# Tuning an antibody Fv against bacterial ribonuclease P protein

The antibody covered a largely basic surface of the bacterial ribonuclease P protein component, where a helix lay beside strands and loops bearing exposed aromatic side chains. All structures and binding outcomes described here came from computation, not from experiment.

Target: MPISSTSLAISDCKIGEVNYKSRNTRGTRCNNFEIRACKVKPLRHHPDKLTRKSEFQRGYKQGRKYWDRYFVIYVCVNHTSTTRLGITMSKKVGGSVQRNRVRRLVRESYRNLKPKLRTGLDVIVIGRRVATSLKLQDAQSALFHLFRRAKIVT

Starting Fv: VH: QVHLQQSGAELLRPGTSVKMSCKASGYTFTDLDIGWTKQRPGHGLEWIGDIDIDFGMTNYNEKFKGKATLTADKSSSTAYMQFSSLTSEDSAIYYCARDLDGKSPIHTHDYWGQGTSVTVSS VL: DIILTQDELSNPVTSGESVSISCRSSKSLLLIFGKSLLNWFLQRPGQSPQLLIYLAKNRFSGVSDRFSGSGSGTDFTLEISRVKAEDVGVYYCQQDYSTPLTFGGGTKLEIK

Residues are numbered sequentially along each chain, not by an antibody scheme. Each trial was compared with the template, the best design up to that point.

## Trial 1: heavy-chain D99S; light-chain L31I, S98D

Predicted affinity was lower. Light-chain D98 gained a salt bridge to target R148, but heavy-chain S99 lost the one to target R69. Light-chain I31 kept target F144 while releasing H145, and light-chain K35 lost its pairing with target D138.

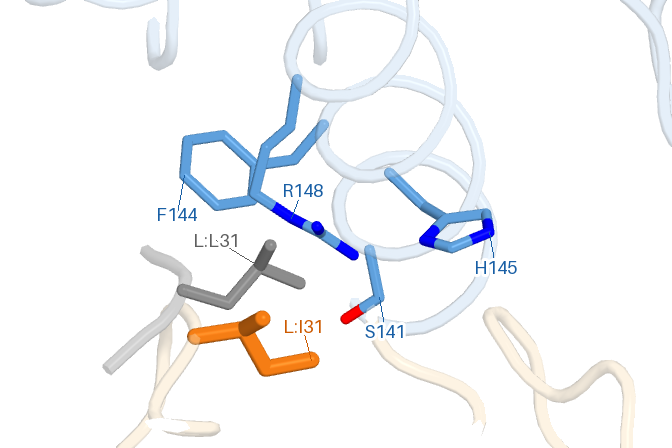
Light-chain L31I (old side chain gray, new orange) beside target F144 and H145 (blue). The close-ups each come from a single predicted structure, whose polar contacts are dashed; only those that persist from model to model count as bonds in the text.

## Trial 2: heavy-chain T30Y, D54Y; light-chain I32D, F33L

Predicted binding was sharply reduced, with no reliable pose. The mutations removed the heavy-chain carboxylate paired with target K92 and put a charge where light-chain I32 had lain against target F144. Either could have been costly.

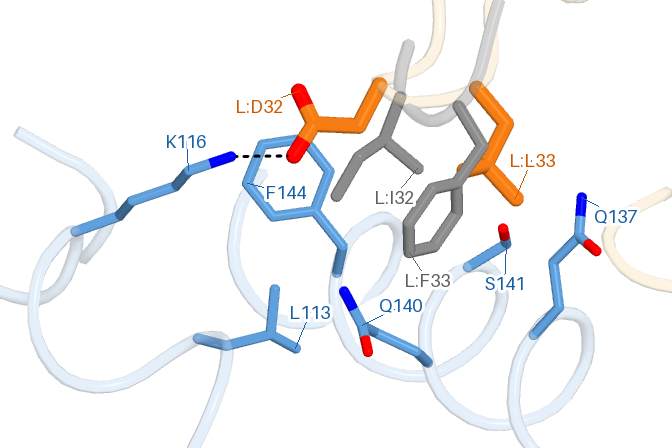
Light-chain I32D and F33L near target Q137, Q140 and F144.

## Trial 3: heavy-chain T28R, G102F, P105F; light-chain L37R

This variant ranked far lower and could not be placed confidently. Heavy-chain T28 had lain near target R129, and light-chain L37 against target H145. Arginines may have suited this basic surface poorly, and the new CDR-H3 rings may have crowded it.

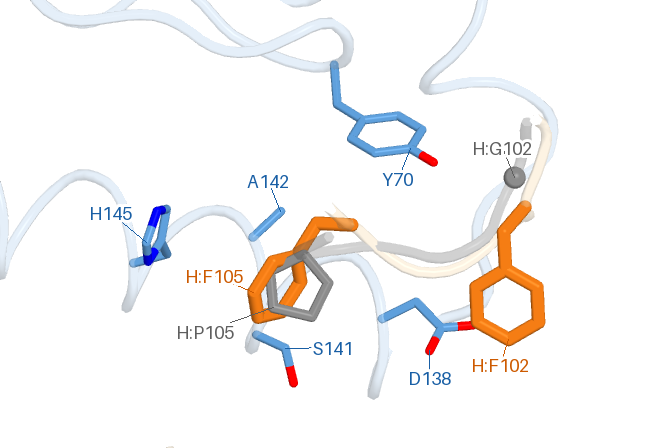
Heavy-chain P105F and G102F near target Y70, A142 and H145.

## Trial 4: heavy-chain P105G, I106L; light-chain Y97L, S98D

These mutations were predicted to be beneficial, and all four entered the template. Heavy-chain G105 gave up proline's packing on the target helix, while the neighbouring L106 settled against target H145. Light-chain L97 still rested on target R148, with which light-chain D98 formed a salt bridge. That bridge had also appeared in trial 1, so it did not guarantee a gain.

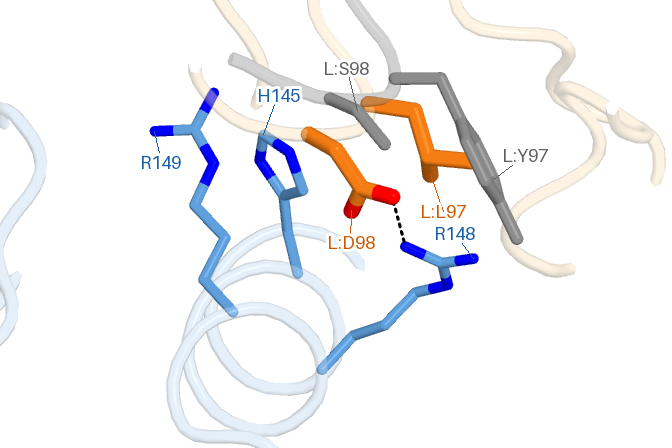
Light-chain Y97L and S98D beside target H145, R148 and R149.

## Trial 5: light-chain L31H, T99L

The pair was predicted to weaken binding greatly. Light-chain H31 hydrogen-bonded to target S141, and light-chain L99 packed against target R149. However, light-chain K35 lost its bonds to target D138 and S141, suggesting that the histidine had displaced a more useful partner.

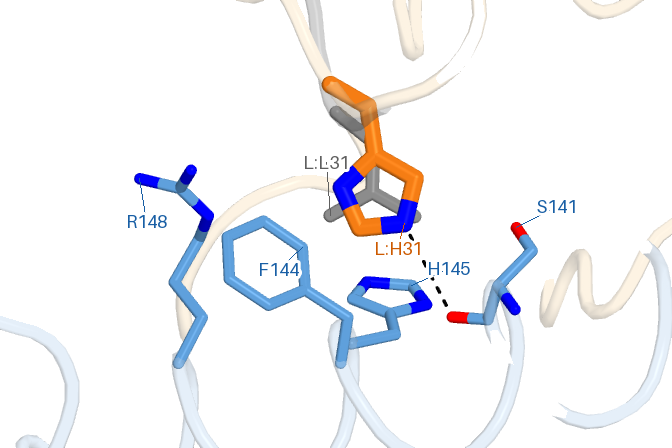
Light-chain L31H beside target S141, F144 and H145.

## Trial 6: light-chain L31I, L37F

Predicted affinity was much lower, and no dependable pose emerged. Both light-chain leucines had packed on target H145. Their replacements were also hydrophobic, so shape probably mattered here.

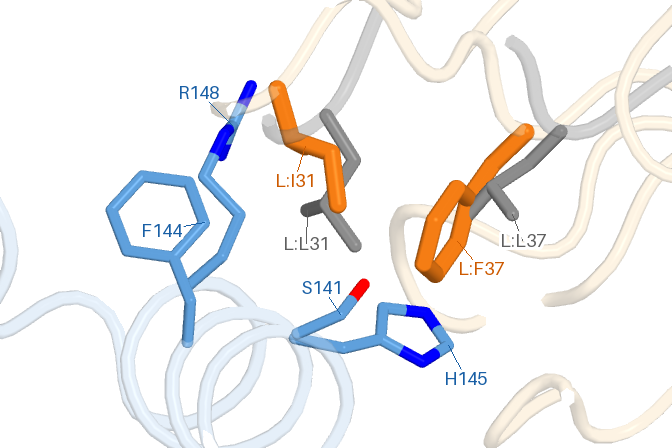
Light-chain L31I and L37F around target F144 and H145.

## Trial 7: heavy-chain D33A; light-chain F33Y

Predicted binding was improved, and both mutations were carried forward. Heavy-chain A33 still touched target W67, without holding a charge against its ring. Light-chain Y33 preserved the packing on target Q137 and Q140 and added a hydrogen bond to Q140. Heavy-chain D101 also paired with target R69. Either mutation could have supplied the gain.

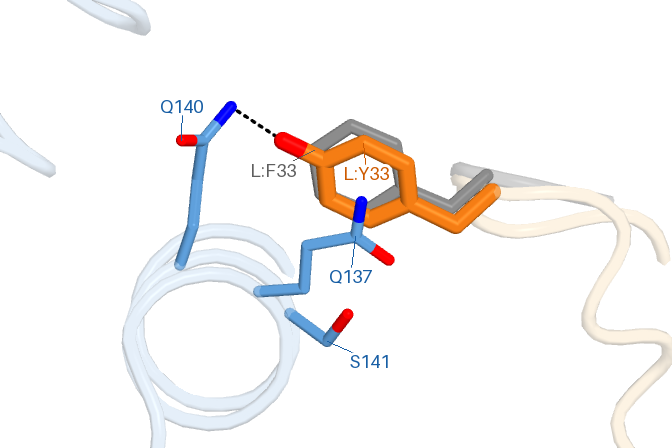
Light-chain F33Y beside target Q137 and Q140.

## Trial 8: heavy-chain G102I; light-chain L31I, D96N

The variant ranked lower. Heavy-chain I102 lost a backbone hydrogen bond to target R69, and light-chain I31 no longer reached target S141. Light-chain N96 kept its backbone bonds but lacked a negative charge near target R149.

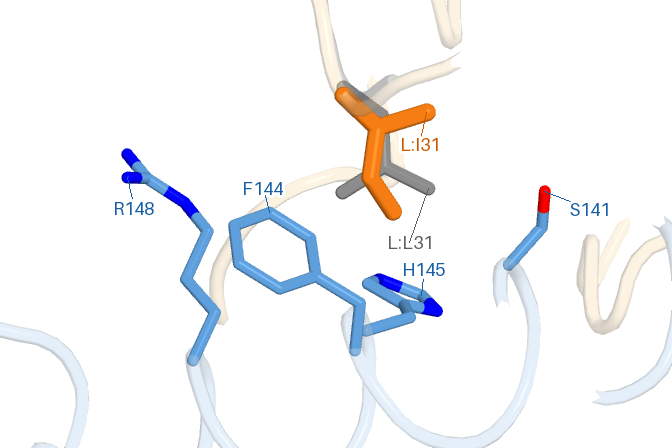
Light-chain L31I near target S141, F144 and H145.

## Trial 9: heavy-chain N59Y; light-chain I32E, L97G

The combination was predicted to be strongly deleterious. Heavy-chain Y59 stayed on target W67, and light-chain E32 gained a salt bridge to target K116. Light-chain G97, however, barely reached target R148, and light-chain D98 switched from that arginine to target K151. The new ion pairs apparently could not compensate for the disturbed CDR-L3.

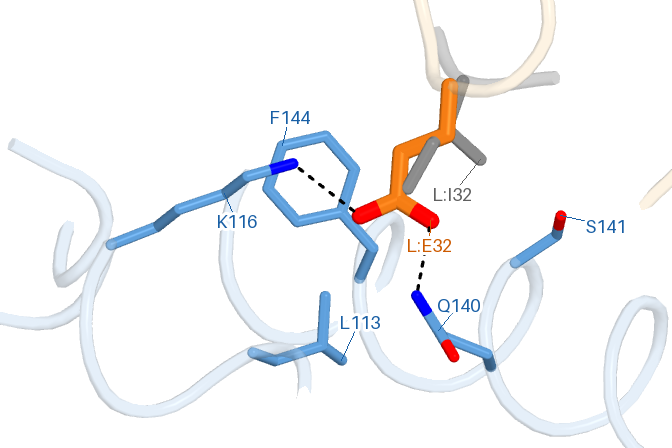
Light-chain I32E among target K116, Q140 and F144.

## Trial 10: heavy-chain I51T, D52W, L100M; light-chain L31P

Predicted binding fell steeply, leaving the pose uncertain. Tryptophan could not reproduce the salt bridge between heavy-chain D52 and target R128, and proline may have distorted CDR-L1.

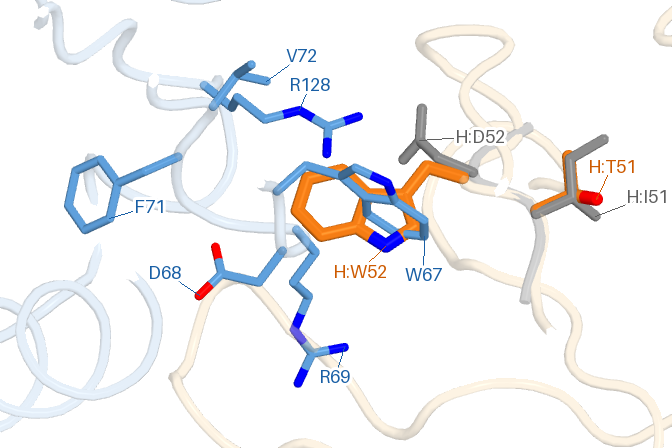
Heavy-chain D52W and I51T, laid onto the template's pose, near target W67 and R128.

## Trial 11: heavy-chain D52H, K103I

This pair ranked far lower. Heavy-chain H52 offered target R128 a hydrogen bond in place of a salt bridge, although heavy-chain D54 picked up that arginine. Heavy-chain I103 lost its backbone bond to target Y70, and heavy-chain A33 and D50 left target W67. Together with trial 10, this suggested a preference for aspartate at heavy-chain position 52.

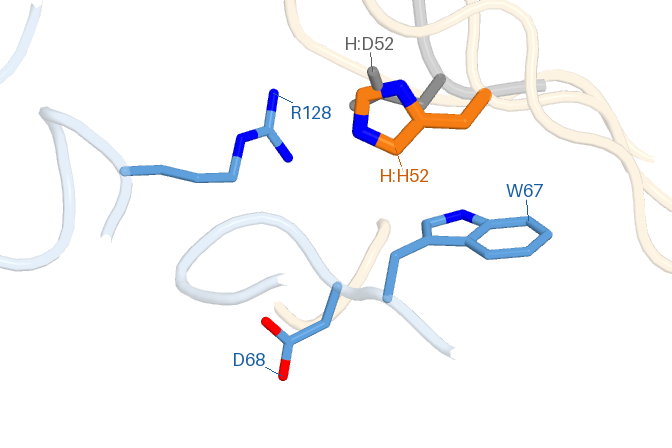
Heavy-chain D52H beside target W67 and R128.

## Trial 12: heavy-chain M57F, K103A, G105Y

The mutations were predicted to be neutral, and the template was retained. Heavy-chain F57 covered target K65, W67 and V72, as methionine had. Heavy-chain Y105 added packing on target Y70 and the helix, perhaps offset by contacts lost with target W67 and R149 elsewhere.

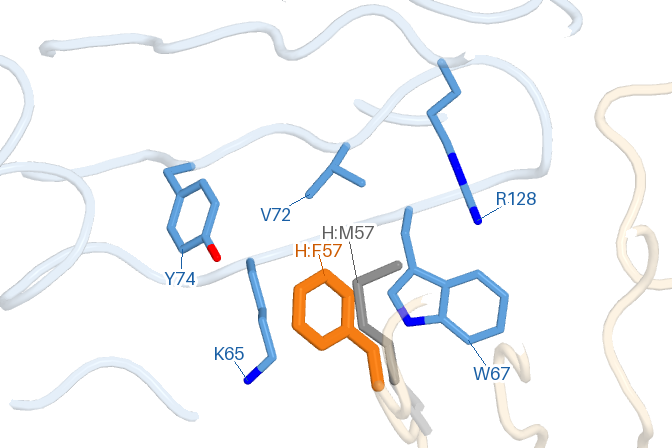
Heavy-chain M57F against target K65, W67 and V72.

## Trial 13: heavy-chain S104N; light-chain Y33H, T99S

Predicted binding was reduced. The smaller light-chain H33 lost target Q140, and light-chain S99 exchanged packing on target R149 for a backbone bond to K151. Heavy-chain N104 bonded to target Y70 through its backbone, but salt bridges to target R69 and R129 disappeared.

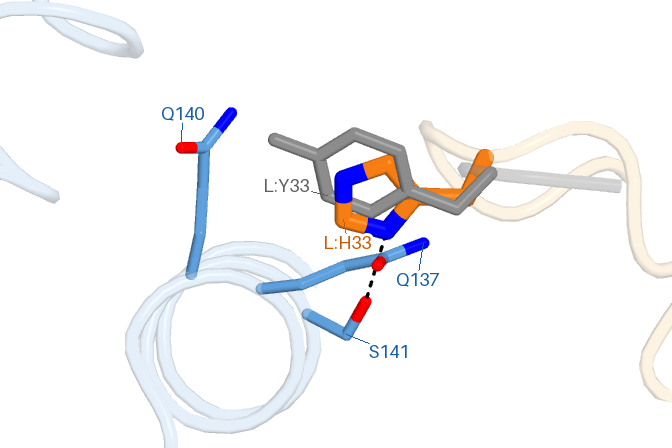
Light-chain Y33H near target Q137 and Q140.

## Trial 14: heavy-chain D101I, K103E; light-chain K35G

Predicted affinity was far lower, without a trustworthy pose. The likely cost was the removal of two salt bridges, from heavy-chain D101 to target R69 and from light-chain K35 to target D138.

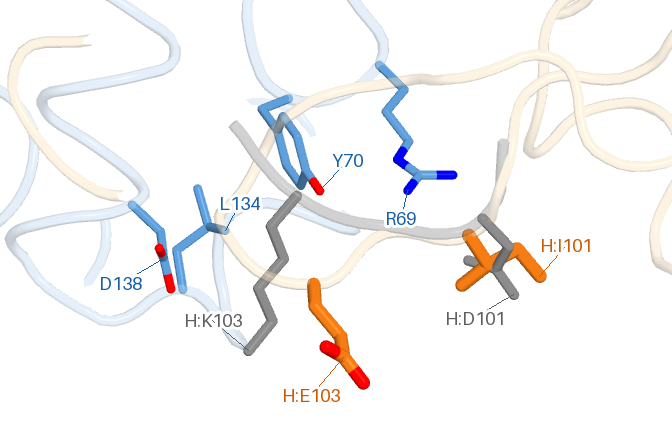
Heavy-chain K103E and D101I, laid onto the template's pose, near target R69, Y70 and D138.

## Trial 15: heavy-chain D54E, F55E, H107E

This set was predicted to strengthen binding and became the template. The longer heavy-chain E54 paired with both target K92 and R128. Heavy-chain E55 gave up packing on R128, while heavy-chain E107 left target D68 and R149 to lie against R69. Added negative charge plausibly suited these basic neighbours, although no single mutation was isolated.

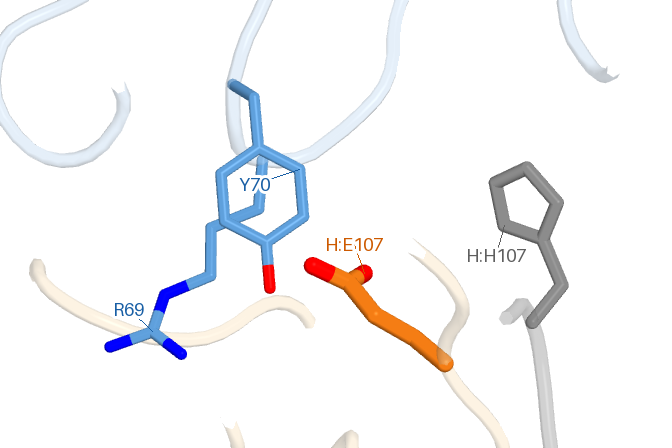
Heavy-chain H107E near target R69 and Y70, with the old binder laid onto the new pose.

## Trial 16: heavy-chain S104L, G105L; light-chain I32V, Y33W

The variant ranked much lower. The new heavy-chain leucines packed on target D138, S141 and A142, but heavy-chain L106 lost the helix and light-chain K35 lost D138. Light-chain V32 no longer reached target Q140, and light-chain W33 made no hydrogen bond to it. Because tyrosine had been tolerated at heavy-chain position 105, bulk there was an insufficient explanation.

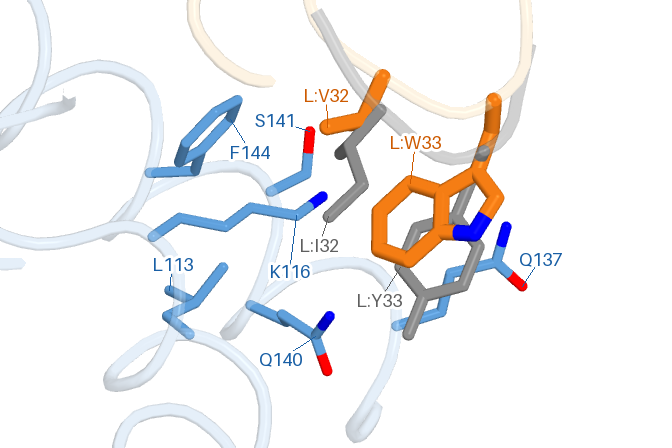
Light-chain I32V and Y33W beside target Q140, S141 and F144.

## Trial 17: heavy-chain N59H; light-chain I32V, K35L

These mutations were predicted to be highly deleterious, and the pose was unresolved. Leucine could not replace the bonds from light-chain K35 to target D138 and S141, although the other mutations may also have contributed.

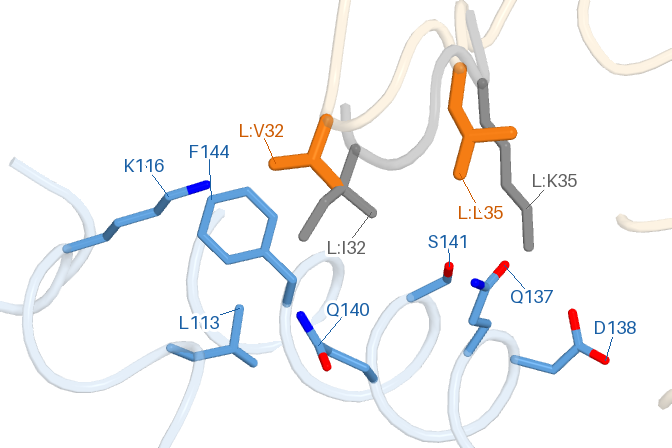
Light-chain I32V and K35L, laid onto the template's pose, near target D138, S141 and F144.

## What the predictions favored

The best design came from trial 15. It combined heavy-chain D33A, D54E, F55E, P105G, I106L and H107E with light-chain F33Y, Y97L and S98D. It ranked far higher than the start, and its interface was modelled confidently.

Final Fv: VH: QVHLQQSGAELLRPGTSVKMSCKASGYTFTDLAIGWTKQRPGHGLEWIGDIDIEEGMTNYNEKFKGKATLTADKSSSTAYMQFSSLTSEDSAIYYCARDLDGKSGLETHDYWGQGTSVTVSS VL: DIILTQDELSNPVTSGESVSISCRSSKSLLLIYGKSLLNWFLQRPGQSPQLLIYLAKNRFSGVSDRFSGSGSGTDFTLEISRVKAEDVGVYYCQQDLDTPLTFGGGTKLEIK

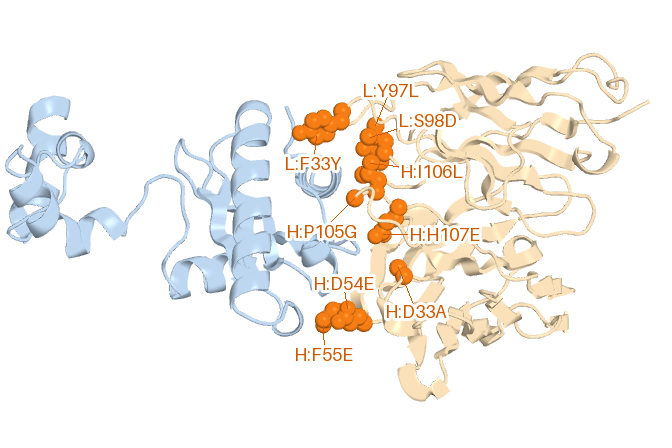
The final complex, with the target pale blue, the binder pale orange and side chains that differ from the start as orange spheres.

Since mutations always came in groups, preferences at single positions remained inferences. The predictions favored carboxylates facing the target's basic residues: heavy-chain D31 for R129, D52 and E54 for R128, E54 also for K92, and D101 for R69, with light-chain D96 and D98 for R149 and R148. Target D138 called for the opposite charge, supplied by light-chain K35.

On the target helix, they favored aliphatic packing from light-chain L31, I32, L37 and L97 and heavy-chain L106 around F144, H145 and R148, with light-chain Y33 hydrogen-bonding to Q140. Target W67 accepted heavy-chain A33 and either methionine or phenylalanine at heavy-chain position 57.

The changes to avoid were replacing light-chain L31 or I32, even conservatively, removing heavy-chain D52, and adding contacts at the expense of the salt bridge between light-chain K35 and target D138.